Researcher: The target is a bacterial DUF523 domain-containing protein: MKKFLLSTCLAGENVRYDGGNNKIENAAFQRLVDAGLAVTACPEVDAGLSAPRRPCEIKGEGGGCAVLEGRAEVYGDDGQHLTEPFVKGAHMTLAKARENGCAAALLKHRSPSCGSTLIYDGTFSGVKIIGKGVTAALLAANGIRLFSEETLEEFLKYMEE

The starting binder is a nanobody: EVQLQASGGGLVQAGGSLRLSCAASGRTSSSSLMAWFRQAPGKEREFVTAIQRYTGETSYTDSVKGRFTISRDNAKNTVYLEMNSLKPEDTAVYYCATGRPYLTVDSLGEDDYDYWGQGTQVTVSS

With each chain numbered sequentially, rather than by an antibody scheme, where do they meet?

Modeller: On a mostly helical surface. The binder's CDR2 loop lies along target residues Glu84 to Arg98, while CDR3 reaches Arg98 and a patch around Leu68 and Ala141. CDR1 touches the target's Gly70 and His91. All structures and effects here are computed, not measured, with each effect drawn from comparing predicted interfaces.

Researcher: The first step puts phenylalanine in place of Tyr102 in CDR3. The tyrosine rests against the target's Leu68, Glu69 and Ala141, hydrogen-bonding to Glu69, Asn142 and the Cys65 backbone. Does this improve predicted binding?

Modeller: Yes, and it is carried forward. The bonds to Cys65 and Glu69 go, but the ring adds packing against Cys65 and Leu138, and the binder's backbone still bonds to Asn142. This largely nonpolar patch probably prefers a ring without a hydroxyl.

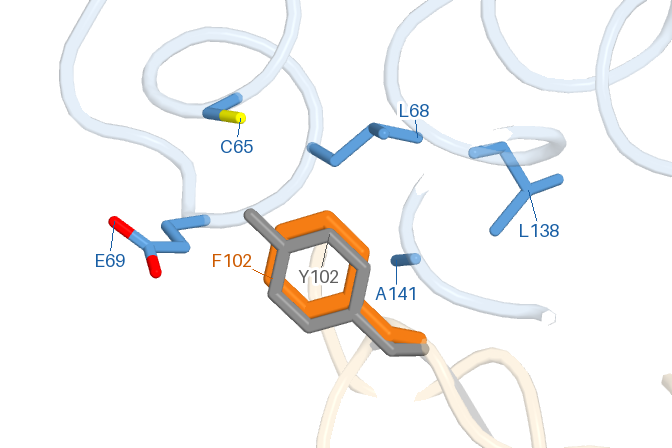
Phenylalanine (orange) in place of Tyr102 (gray), with target residues Cys65, Leu68, Glu69, Leu138 and Ala141 (blue). These views use one predicted model apiece and draw its polar contacts as dashes; the text goes by what most predictions agree on, which may be fewer bonds.

Researcher: Next come methionine in place of Tyr54 and histidine in place of Thr55, in CDR2. The tyrosine hydrogen-bonds to the target's Glu84 and lies against Val87, Lys88 and His91; the threonine touches His91 and Ala95. Is the pair favourable?

Modeller: No, predicted binding is far worse than for the best design so far. No reliable pose emerges, and neither substitution can be blamed alone.

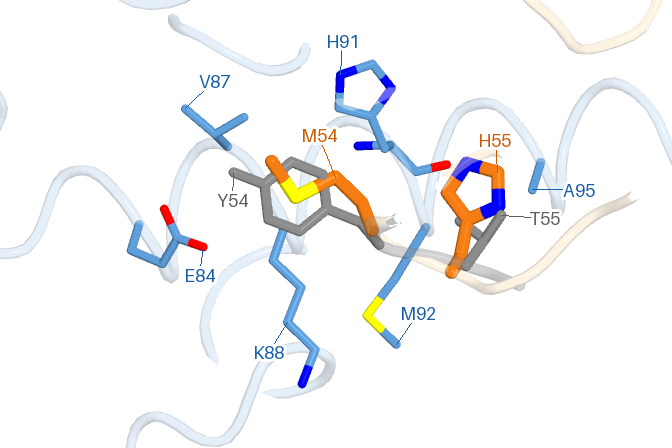
Methionine at 54 and histidine at 55, overlaid on the earlier pose, with the target's Glu84, Lys88, His91 and Ala95.

Researcher: How would you label glutamate in place of Asp111, a CDR3 residue without lasting target contact: beneficial, detrimental or neutral?

Modeller: About neutral in the prediction, and it isn't kept. Glutamate retains the charge and finds no steady partner either.

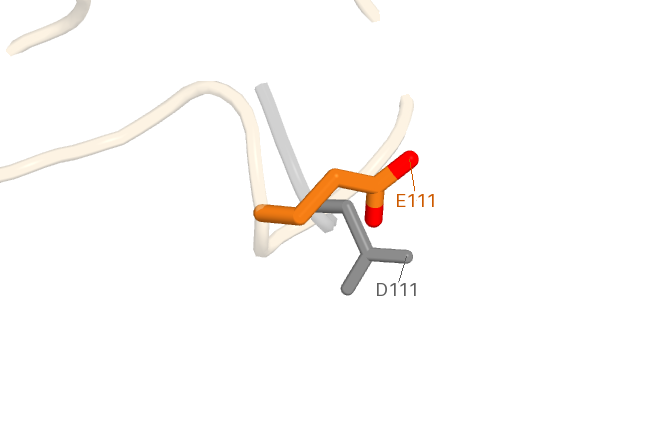
Glutamate in place of Asp111, with no target residue close enough to draw.

Researcher: Gln52 in CDR2 touches and hydrogen-bonds to the target's His91. Does leucine in its place help?

Modeller: No, modelled binding worsens. Leucine touches His91 but cannot hydrogen-bond. The binder's Ser32 and Tyr54 lose packing on His91, and Tyr54 its bond to Glu84, despite new contacts from Thr55 and Thr104. The glutamine's amide probably helps organise this cluster.

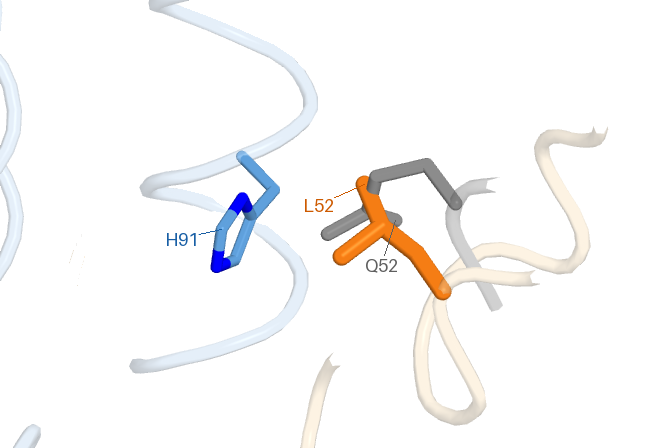
Leucine in place of Gln52, beside the target's His91.

Researcher: Take leucine in place of Thr55, which touches the target's His91 and Ala95, plus tryptophan in place of Asp106, a CDR3 residue salt-bridged to its Arg98. Is that favourable?

Modeller: It is predicted to be strongly unfavourable, leaving the placement uncertain. Added bulk or the missing charge could be responsible, but this step can't separate them.

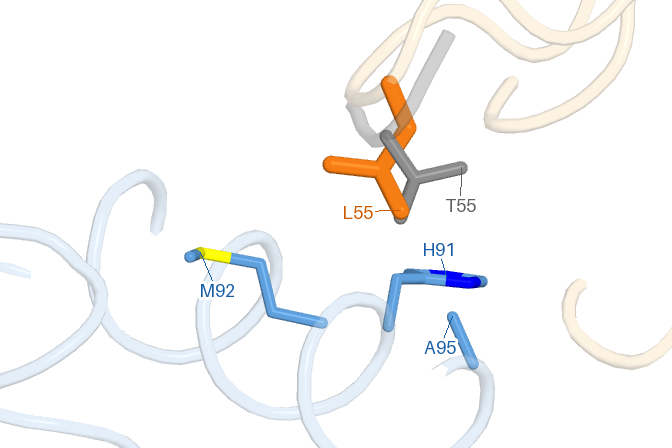
Leucine in place of Thr55, with the target's His91, Met92 and Ala95.

Researcher: Which label fits glycine in place of Thr104, the CDR3 residue resting against the target's Arg98?

Modeller: Detrimental, by prediction. Glycine holds no contact, the binder's Asp106 loses its salt bridge, and Thr55 leaves the target's Ala95. The threonine may steady both the loop and the arginine.

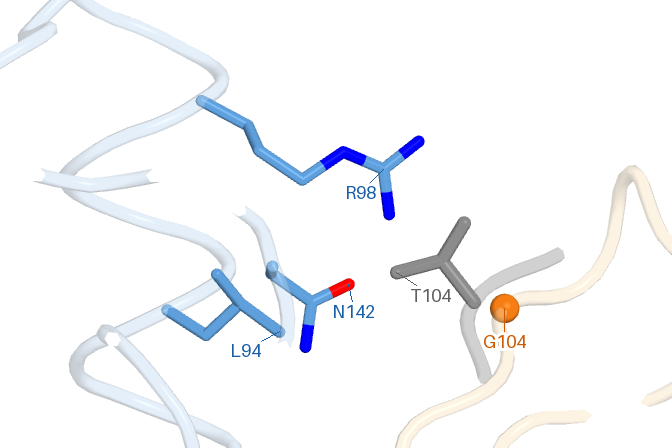
Glycine in place of Thr104, near the target's Leu94, Arg98 and Asn142.

Researcher: Does valine in place of Thr55, against the target's His91 and Ala95, improve binding?

Modeller: No, the computed result is worse. Valine keeps both contacts and adds Met92, while the binder's Ser30 reaches the target's Glu69, so the contacts don't explain it. The two side chains are similar in shape, suggesting the hydroxyl matters.

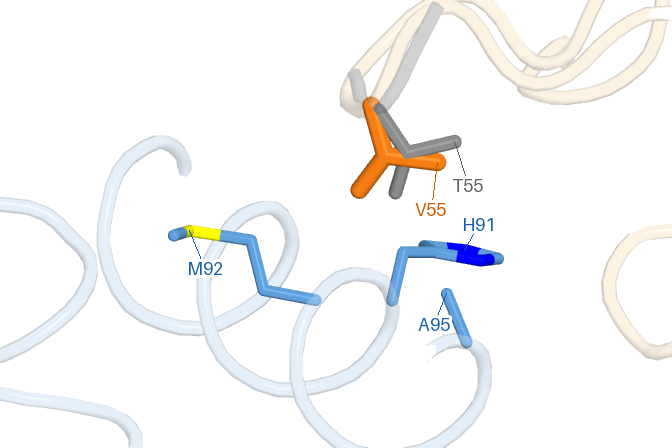
Valine in place of Thr55, with the target's His91, Met92 and Ala95.

Researcher: Glu57 in CDR2 forms a salt bridge with the target's Arg98. Is tryptophan in its place favourable?

Modeller: No, expected binding falls sharply, and the binder has no dependable pose. A bulky, uncharged ring presumably makes a poor replacement for the arginine's acidic partner.

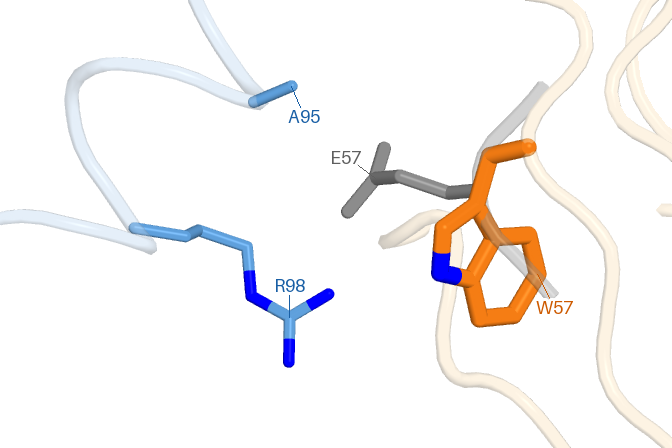
Tryptophan in place of Glu57, near the target's Ala95 and Arg98.

Researcher: How would you classify glycine in place of Tyr54, whose side chain spans the target's Glu84, Val87, Lys88 and His91?

Modeller: Strongly detrimental in the model, with no settled arrangement. Removing the side chain probably strips away a broad surface that seats CDR2 on the helix.

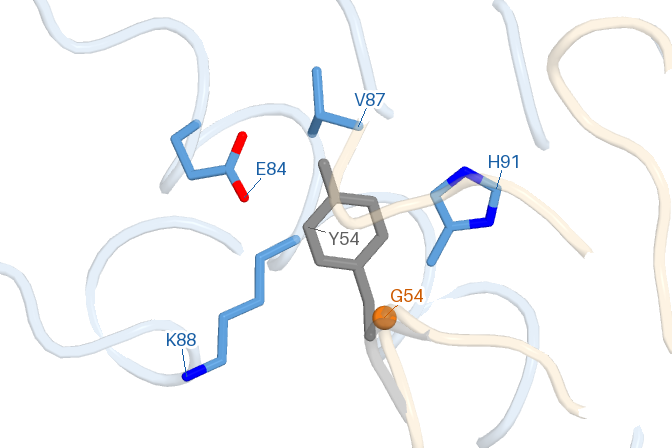
Glycine in place of Tyr54, overlaid on the earlier pose, with the target's Glu84, Val87, Lys88 and His91.

Researcher: Does asparagine in place of Tyr54, facing those same residues, improve binding?

Modeller: No, it is predicted to be much worse, again without a trustworthy pose. Asparagine can hydrogen-bond, but likely lacks the ring's reach and breadth.

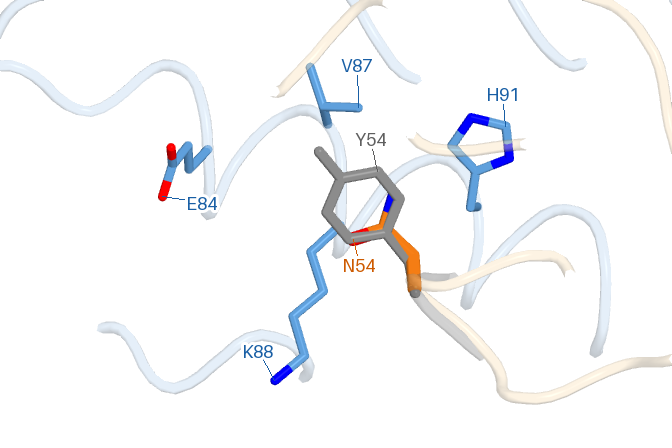
Asparagine in place of Tyr54, with the target's Glu84, Val87, Lys88 and His91.

Researcher: Is glutamate in place of Asp106, a partner of the target's Arg98, favourable?

Modeller: No, the prediction is unfavourable. The salt bridge survives and the binder's Ser30 meets the target's Glu69, but Thr55 loses Ala95, and the binder's Glu57 sits near the like charge of the target's Glu99. The extra length may shift the binder.

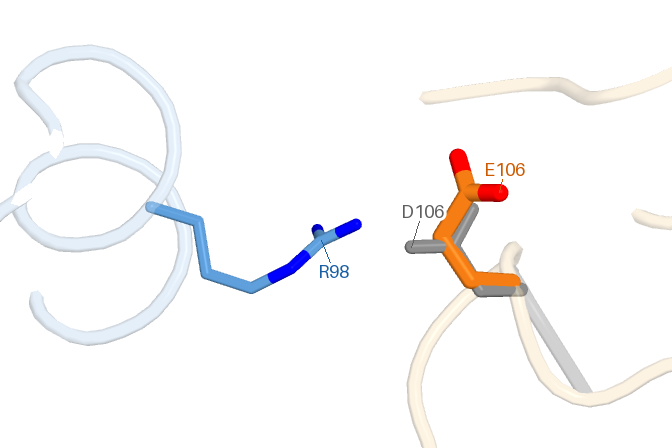
Glutamate in place of Asp106, beside the target's Arg98.

Researcher: Now consider arginine in place of Tyr54, along the target's Glu84 to His91, with lysine in place of Pro101, a CDR3 residue against its Leu68 and Glu69. Which label applies?

Modeller: Heavily detrimental, as modelled, with no credible pose. Nearby target glutamates apparently don't make up for trading two rings for flexible positive chains, though each substitution's share is unknown.

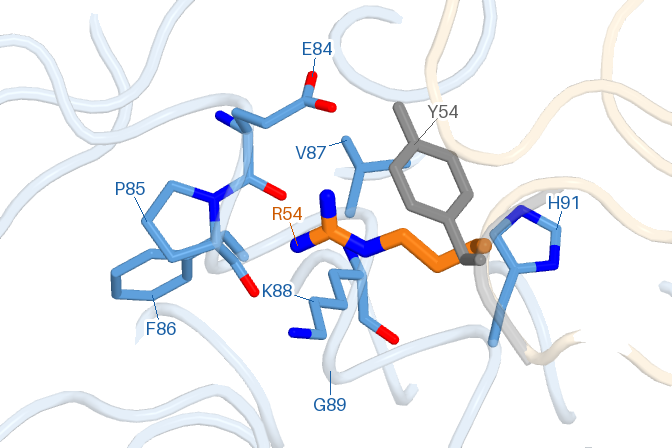
Arginine in place of Tyr54, overlaid on the earlier pose, with target residues Glu84 to Gly89 and His91.

Researcher: Does aspartate in place of Thr104, against the target's Arg98, help?

Modeller: No, predicted binding is far worse. Aspartate forms a salt bridge with Arg98, but the binder's Asp106 loses its own, Phe102 loses its backbone bond to Asn142, and Thr55 leaves Ala95. The new acid may compete for the arginine and displace CDR3.

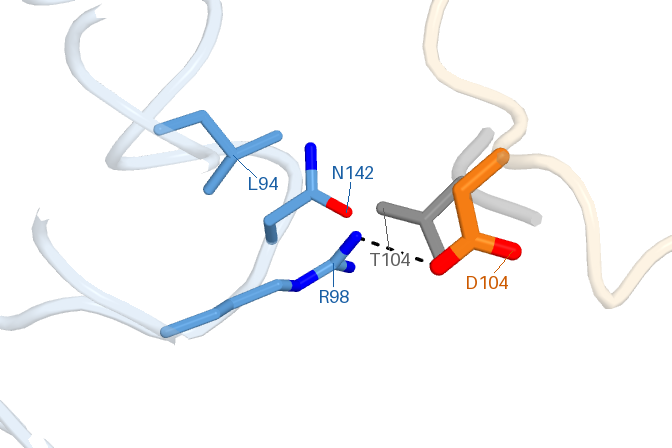
Aspartate in place of Thr104, near the target's Leu94, Arg98 and Asn142.

Researcher: Is tryptophan in place of Tyr54, which bonds to the target's Glu84 and covers Val87, Lys88 and His91, favourable?

Modeller: It comes out roughly neutral in the prediction, so tyrosine stays. Tryptophan lies against Glu84, Lys88 and His91, without the hydrogen bond or the Val87 contact. Together with glycine and asparagine, this suggests a large aromatic face matters more than that bond.

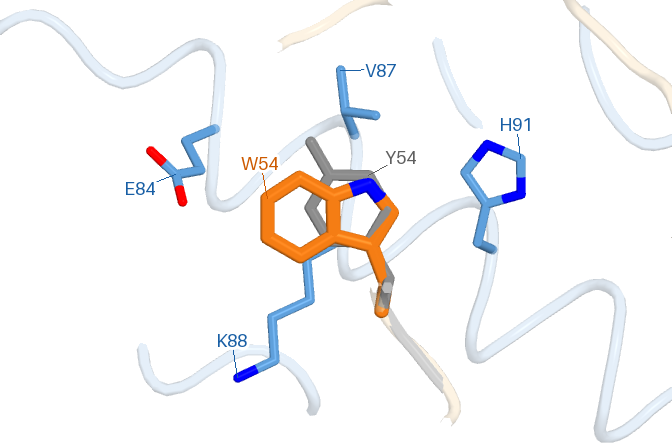
Tryptophan in place of Tyr54, with the target's Glu84, Val87, Lys88 and His91.

Researcher: What label suits aspartate in place of Glu57, which pairs with the target's Arg98?

Modeller: Detrimental, as computed. The salt bridge goes and aspartate only grazes the target's Ala95, although the binder's Ser30 picks up Glu69. The shorter acid probably can't reach the arginine.

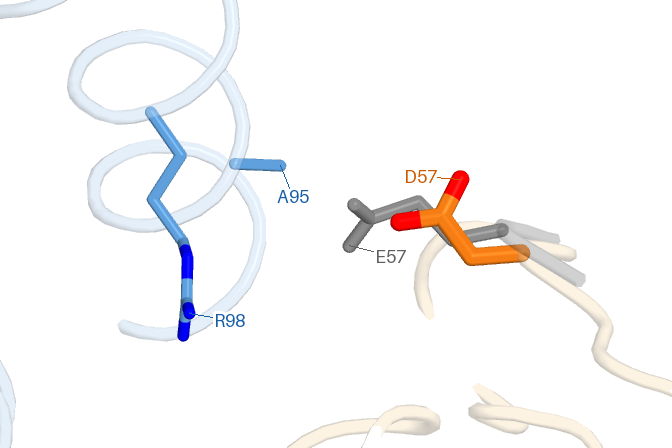
Aspartate in place of Glu57, near the target's Ala95 and Arg98.

Researcher: Asp114 in CDR3 has no persistent target contact. Does asparagine in its place improve binding?

Modeller: Yes, in the prediction, and this becomes the best design so far. Asparagine has no steady contact either, and the binder's Ser32 loses packing on the target's His91. The contacts don't account for the gain.

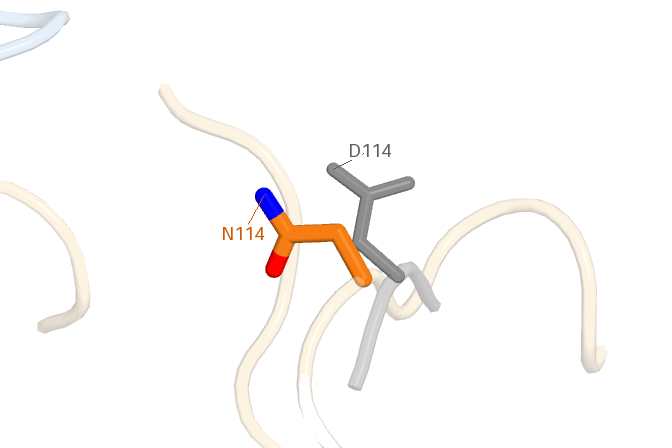
Asparagine in place of Asp114, with no target residue within drawing range.

Researcher: Neither Arg53 in CDR2 nor Leu108 in CDR3 holds a target contact. Is tryptophan in place of Arg53, together with valine in place of Leu108, favourable?

Modeller: Yes, it is predicted to be favourable, and both are kept. Neither new residue steadily touches the target, but the binder's Ser29 now meets the target's Val87. The loops may settle differently, though neither substitution can be credited alone.

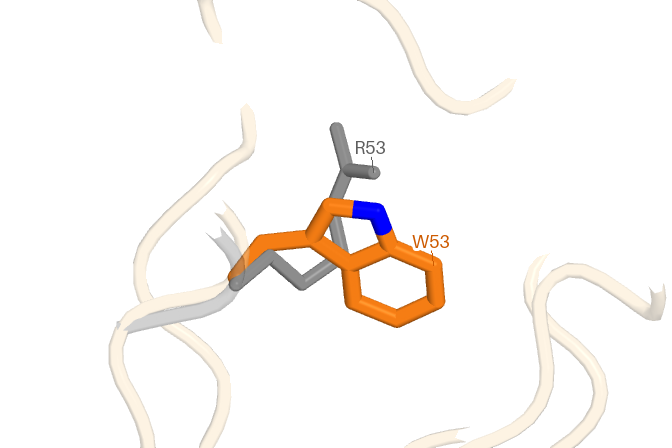
Tryptophan in place of Arg53, with no target residue near enough to show.

Researcher: Which design is best overall?

Modeller: The one carrying Trp53, Phe102, Val108 and Asn114: EVQLQASGGGLVQAGGSLRLSCAASGRTSSSSLMAWFRQAPGKEREFVTAIQWYTGETSYTDSVKGRFTISRDNAKNTVYLEMNSLKPEDTAVYYCATGRPFLTVDSVGEDDYNYWGQGTQVTVSS

Its predicted binding is far better than the starting design's, and its modelled interface is confident.

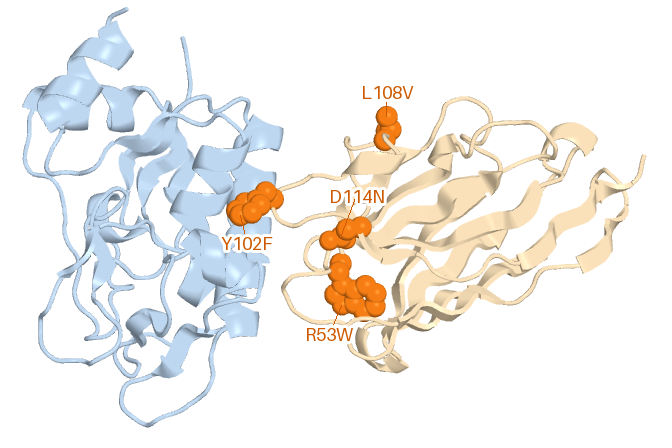
The final complex, with the target pale blue, the binder pale orange and the changed side chains as orange spheres.

Researcher: What does this target want from a binder?

Modeller: The predictions favour two aromatic anchors: phenylalanine at binder position 102, against the target's Cys65, Leu68, Leu138 and Ala141, and tyrosine or tryptophan at 54, along its Glu84, Lys88 and His91. Around His91, they favour a hydrogen-bonding glutamine at 52 and a small, polar threonine at 55. The target's Arg98 is best met by threonine at 104 and the short acid Asp106. Glutamate is also preferred at 57, although its salt bridge is absent from the final model.

They argue against small side chains at 54, leucine at 52, valine at 55, glycine or an extra acid at 104, and changing the length of the acids at 57 and 106. Loop positions without direct contact are worth exploring, while an added contact or salt bridge is no assurance of better predicted binding.